The target is DNA/RNA-binding protein Alba-like domain-containing protein, from the BOP clade, possibly a single domain of it: MDRYQRVEKPRNETPIRENEIRITALGRMRNYIGYGMSLLEENGHDEITIKAMGRAINKTVMVAELIKRRVAGLHQNTSIESVGITDTWEPLEEGLVPLETTRHVSMITLTLSKEPLDTSSPGYQPPIPAEEVKPAFDYEHEGVALS

The starting binder is: MKKKKKKKKKKKDNWIIDTMEQFDDIDQLFEKLESGDEEELEQFIRKYFERLLSEDDDDFDFSDEEIEPLFRAFLKTFRALFKLFLKKKKKAQ

The site spans a helical face of the target (M29, R30, N58, V61, M62, E65, L66), a neighboring sheet (T78, I80, S106) and a loop running from P122 to Q125. All structures and binding effects here are computational predictions, with no experimental measurement behind them. Each variant is compared with the parent, the best design up to that point.

## Variant 1

Q: What does F74→L do in the binder's third helix?

A: Predicted binding is about the same, so the parent stays. Leucine keeps the packing against target V61 and M62 and trades N58 for E65. A smaller hydrophobic side chain seems adequate in this setting.

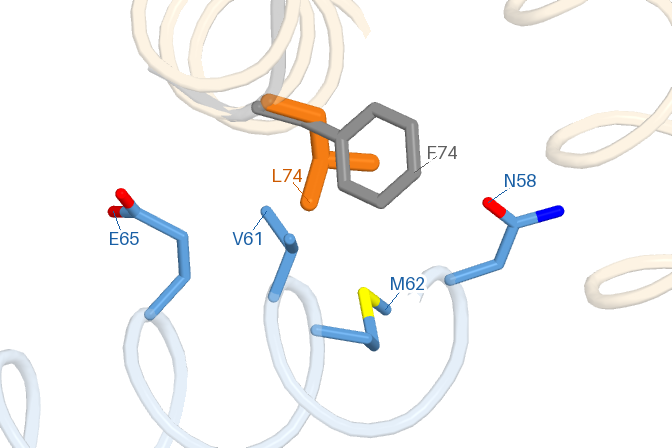
F74→L beside target N58, V61, M62 and E65, with the old side chain gray, the new one orange and target residues blue. Throughout, dashed lines are the polar contacts of just the one model drawn; the text goes by what most predictions agree on, which may be fewer bonds.

## Variant 2

Q: How does L84→Q, further along that helix, fare?

A: The variant is predicted to bind better and becomes the parent. Leucine only packs against target P122. Glutamine keeps that contact and adds a hydrogen bond to the backbone of target T78, suggesting that this spot rewards a polar tip.

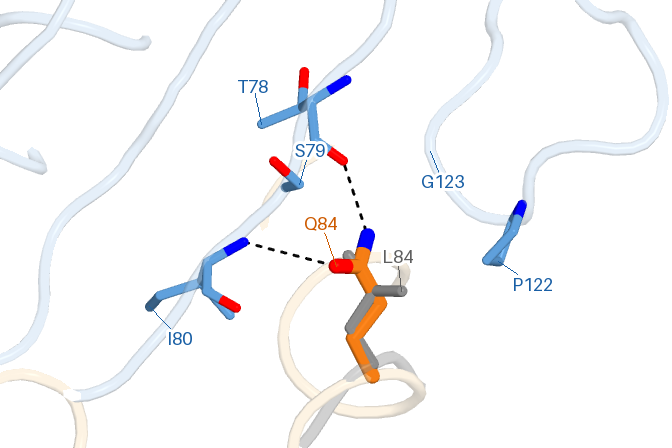
L84→Q with target T78, S79, I80, P122 and G123.

## Variant 3

Q: What follows from A73→K in the third helix?

A: Predicted binding hardly changes, and the mutation is dropped. Like alanine, lysine packs against target E65. It also hydrogen-bonds to target Q125, but brings its positive charge near target K68, and the binder shifts. These effects may cancel.

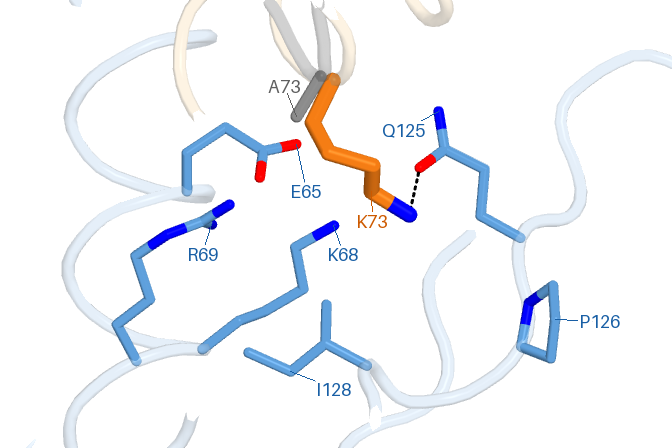
A73→K with target E65, K68, R69 and Q125.

## Variant 4

Q: What is the effect of D27→H/A80→I, in the first and third helices?

A: This pair is predicted to bind more tightly and joins Q84 in the parent. Aspartate 27 hydrogen-bonds to target S106; histidine does too, adds a bond through its own backbone, and lies against target I80, E81 and S82. At binder position 80, alanine only grazes target P122 and G123, whereas isoleucine packs against G123 and Q125. Either mutation could supply the gain.

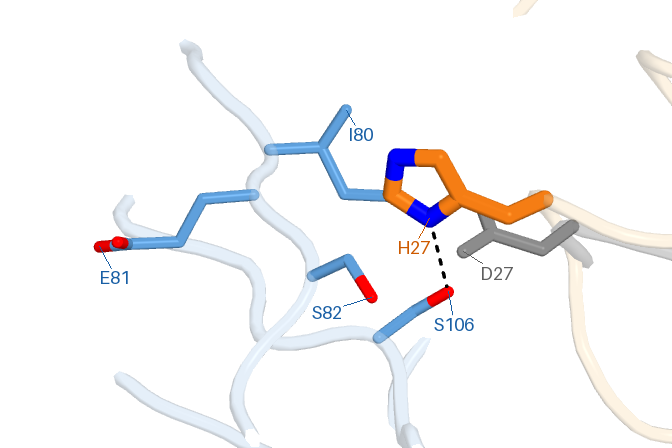
D27→H with target I80, E81, S82 and S106.

## Variant 5

Q: How does the binder respond to F49→M/F60→S, in the second helix and the following loop?

A: It is predicted to bind far more weakly, and the pair is discarded. Methionine still meets target M62, as F49 does. Serine loses the ring's packing against target M29, R30 and I33, and the binder moves. That lost hydrophobic contact is a plausible cause, though neither mutation is tested alone.

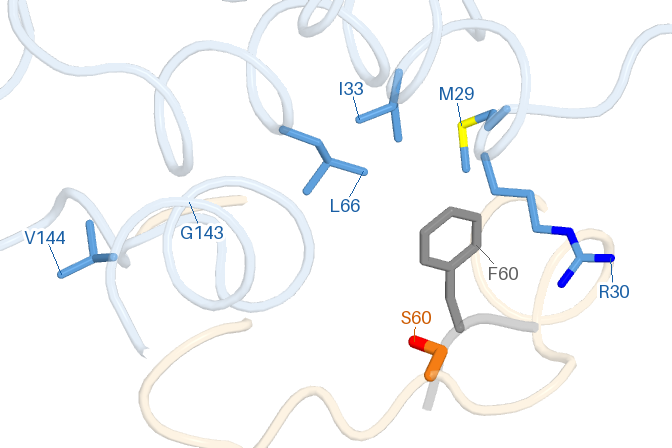
F60→S with target M29, R30, I33 and L66.

## Variant 6

Q: What comes of A73→S/L81→Y, both in the third helix?

A: The variant is predicted to bind worse, so the parent stands. Serine turns alanine's packing on target E65 into a hydrogen bond. Leucine 81 lies along target T78, S79 and I80, whereas tyrosine touches I57 and I80. Binder D25 also loses its hydrogen bonds to target S106. The larger ring may fit poorly, but this pair cannot establish that.

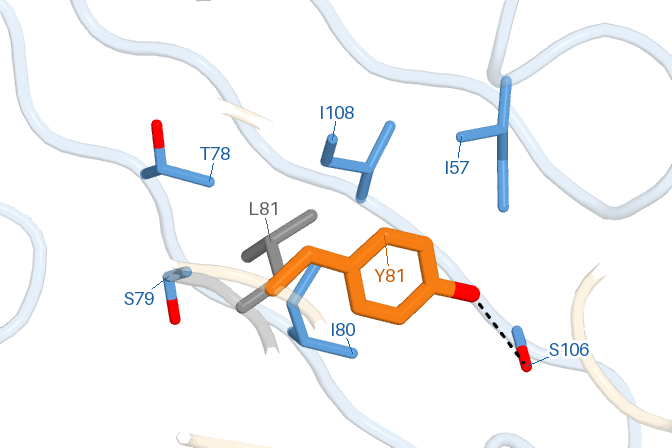
L81→Y with target I57, T78, S79 and I80.

## Variant 7

Q: What happens with K7→I/F74→L, in the N-terminal tail and third helix?

A: This combination is predicted to bind more weakly and is set aside. Neither residue at position 7 holds a steady target contact. Leucine 74 keeps target V61 and M62 but loses N58, and the binder shifts. F74→L alone is neutral in the starting design, so the difference could reflect the newer parent or K7→I; the contacts do not settle it.

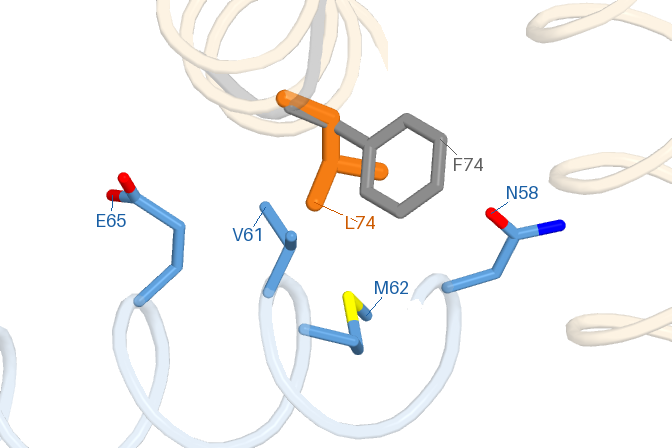
F74→L with target N58, V61, M62 and E65.

## Variant 8

Q: How does D56→E/E66→Q, in the second and third helices, compare?

A: Predicted binding stays level, and neither is kept. The longer glutamate retains aspartate's packing on target M29, hydrogen-bonds to its backbone, and forms salt bridges with target R28 and K59. Position 66 loses a faint touch on target L146. The new polar contacts bring no net gain, perhaps because they must compete with water.

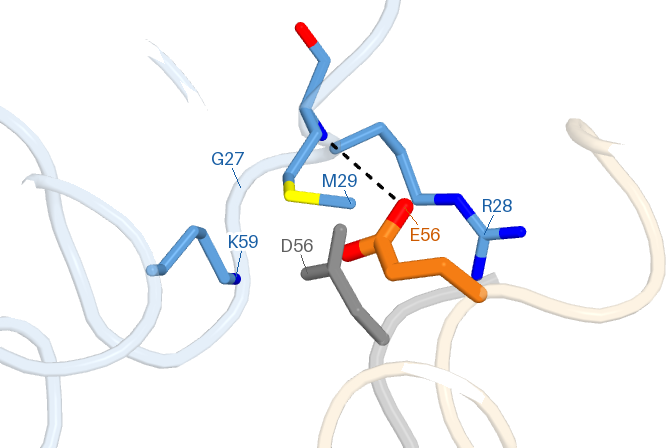
D56→E with target R28, M29 and K59.

## Variant 9

Q: What do the loop mutations K7→R/D24→S do?

A: They leave predicted binding much as it is and are not retained. Position 7 still has no lasting target contact. Aspartate 24 rests against target R55, while serine only brushes G54, so the R55 contact appears dispensable.

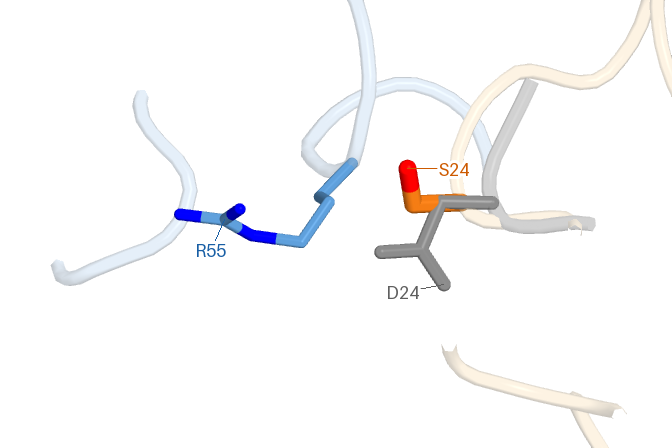
D24→S with target R55.

## Variant 10

Q: Where does A73→M/F78→L leave the third helix?

A: The variant is predicted to bind much worse and is dropped. Methionine, like alanine, packs against target E65. Phenylalanine 78 sits against target N58 and V61, which leucine scarcely reaches, and binder D25 loses its bonds to target S106. Since position 73 accepts a long lysine, the missing ring is the likelier cause, though crowding by methionine remains possible.

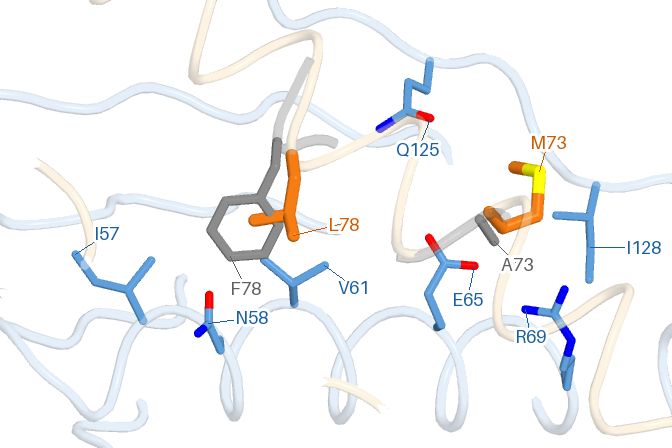
A73→M/F78→L with target N58, V61, E65 and R69.

## Variant 11

Q: What does L81→Y do on its own?

A: It is predicted to bind worse, and leucine stays. Tyrosine again keeps target I80 and exchanges T78 and S79 for I57, while binder D25 loses its bonds to target S106. This mutation is enough to account for the direction of variant 6. The bulky ring probably disturbs how the binder sits against the sheet.

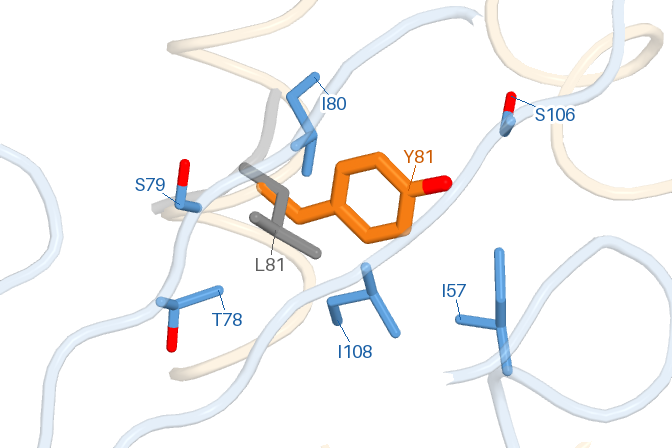
L81→Y with target I57, T78, I80 and S106.

## Variant 12

Q: What results from L52→F/L70→K, in the second and third helices?

A: The pair is predicted to bind far more weakly and is not kept. Phenylalanine preserves leucine's contacts with target N58, K59 and M62 and adds M29. Lysine 70 keeps target M62 but loses L66 and R69. A positive charge plausibly suits neither this hydrophobic patch nor the nearby arginine, although the bulk of F52 could also contribute.

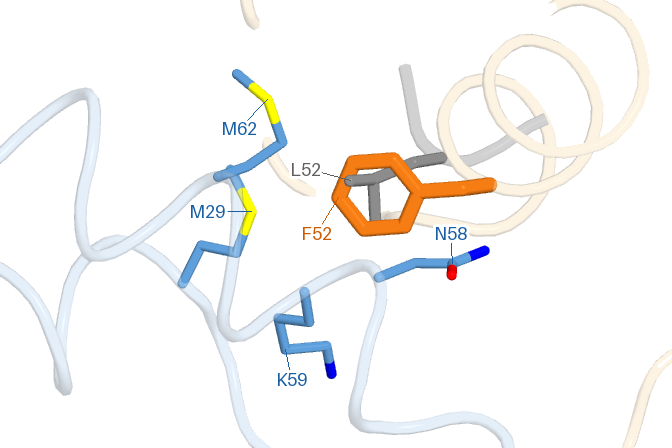
L52→F with target M29, N58, K59 and M62.

## Variant 13

Q: How does F62→Y, in the loop before the third helix, perform?

A: Predicted binding is essentially unchanged, as is the parent. Both rings pack against target L66, and the added hydroxyl finds no evident partner.

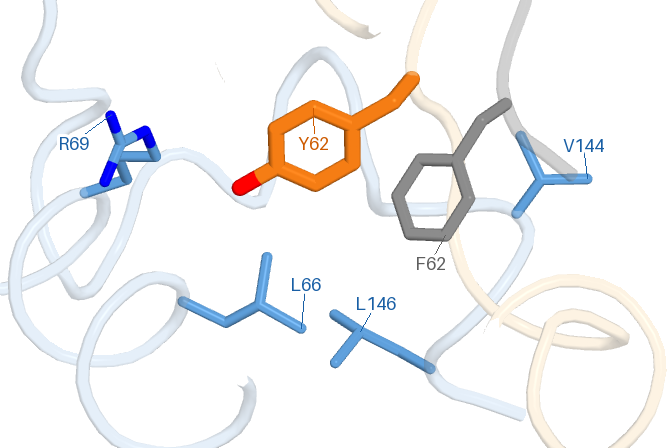
F62→Y with target L66, R69, V144 and L146.

## Variant 14

Q: What about T19→D, in the loop before the first helix?

A: It makes no clear difference to predicted binding and is left out. Threonine skims target R103 and aspartate skims target R55. Opposite charges seem to offer little when they hardly meet.

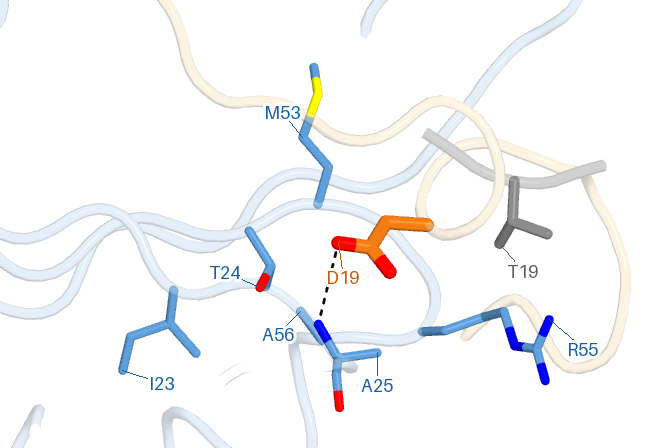
T19→D with target T24, M53 and R55, the old binder overlaid on the new pose.

## Variant 15

Q: What is the outcome of F60→V/L70→E, in a loop and the third helix?

A: The binder is predicted to bind far worse, so both are discarded. Valine loses phenylalanine's hold on target M29, R30 and I33. Glutamate gives up leucine's packing on target L66 and R69, only grazing M62, and the pose changes. Together with variants 5 and 12, this suggests that large hydrophobic residues matter here, without separating the two positions.

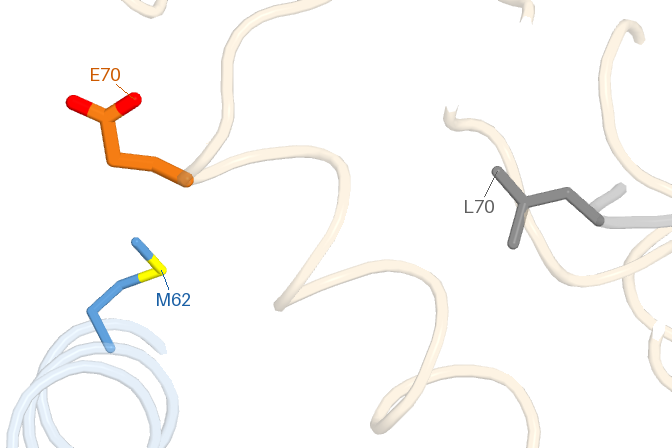
L70→E with target M62, the old binder overlaid on the new pose.

## Variant 16

Q: What does H27→S do in the first helix?

A: Predicted binding is comparable, and histidine remains. Serine gives up the packing on target I80, E81 and S82 and the hydrogen bonds to S106, which it only brushes. Histidine's contacts thus look optional. The gain in variant 4 may come from A80→I, or from removing aspartate near target E81.

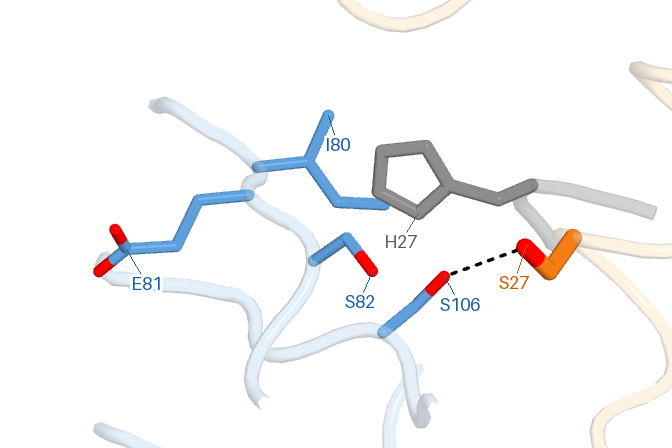
H27→S with target I80, E81, S82 and S106.

## Variant 17

Q: How do the loop mutations E21→G/D57→N fare?

A: Predicted binding holds steady, and neither is carried forward. Position 21 just touches target R55 as either residue, and position 57 has no stable contact before or after. Both charges appear peripheral.

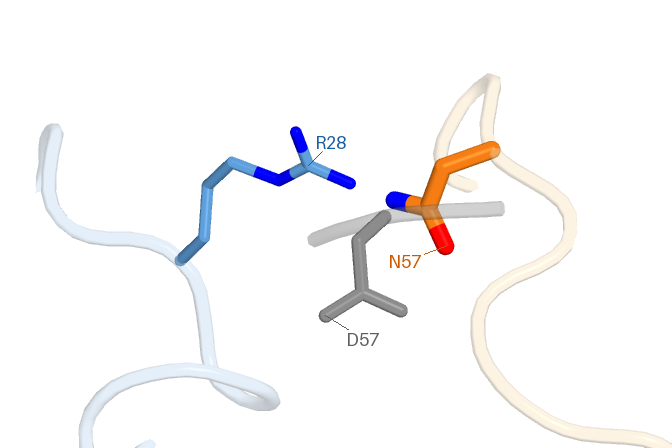
D57→N with target R28, the old binder overlaid on the new pose.

## Variant 18

Q: What follows from D59→S, in the loop after the second helix?

A: The variant is predicted to bind about as well, so the parent stays. Aspartate forms a salt bridge with target R30, which serine barely reaches. As in variant 8, charge pairing in this area seems to count for little.

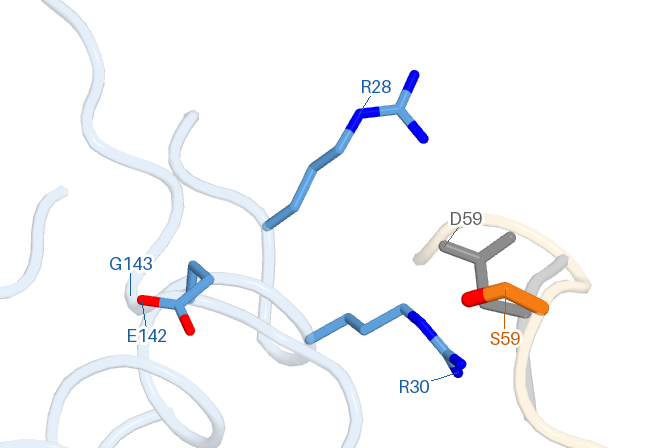
D59→S with target R28, R30, E142 and G143.

## Variant 19

Q: What does F49→K do in the second helix?

A: It is predicted to bind much more weakly and is dropped. Phenylalanine packs against target M62, whereas lysine makes no steady contact. The binder shifts, and its D25 loses its bonds to target S106. The ring probably supports the hydrophobic interface, and perhaps the binder's own fold, in a way a charged chain cannot.

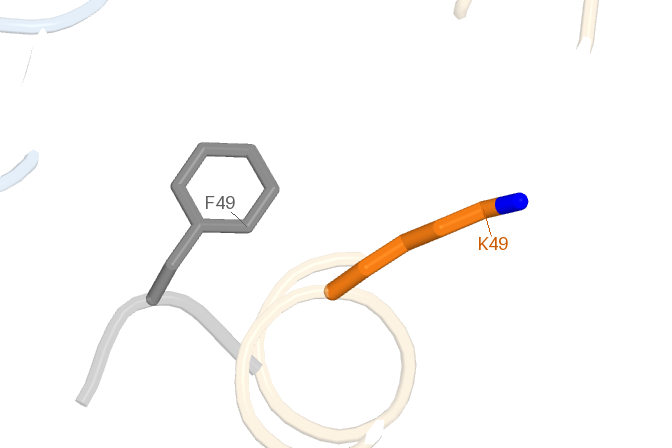
F49→K, with the old binder overlaid on the new pose and no target residue near enough to draw.

## What the target wants

The best design carries D27→H/A80→I/L84→Q and is predicted to bind better than the start, with a confidently modelled interface: MKKKKKKKKKKKDNWIIDTMEQFDDIHQLFEKLESGDEEELEQFIRKYFERLLSEDDDDFDFSDEEIEPLFRAFLKTFRILFKQFLKKKKKAQ

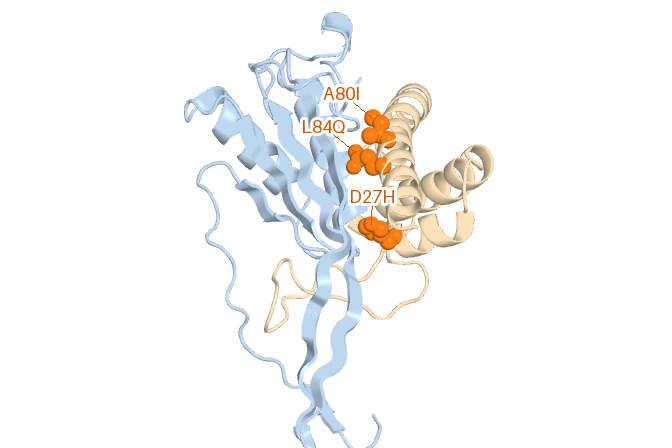
The final complex, with the target pale blue, the binder pale orange and side chains that differ from the start as orange spheres.

The predictions favor a hydrophobic center covering target M29, V61, M62 and L66. Binder F49 has the most direct support, while the case for F60, L70 and F78 rests on paired mutations. Binder L52 and F74 complete this surface, and position 62 accepts phenylalanine or tyrosine.

Along the target's sheet and adjoining loop, the predictions favor leucine over tyrosine at binder position 81 and glutamine at 84, where it reaches the backbone of target T78. Isoleucine at binder position 80 helps in combination with histidine at 27, though serine serves there too. Binder D25's hydrogen bonds to target S106 disappear in several variants predicted to bind worse, so they may signal a well-seated binder.

The changes to avoid, on these predictions, are charges at binder positions 49 and 70, smaller residues at 60 and 78, and tyrosine at 81. Adding or removing salt bridges around the rim makes little predicted difference.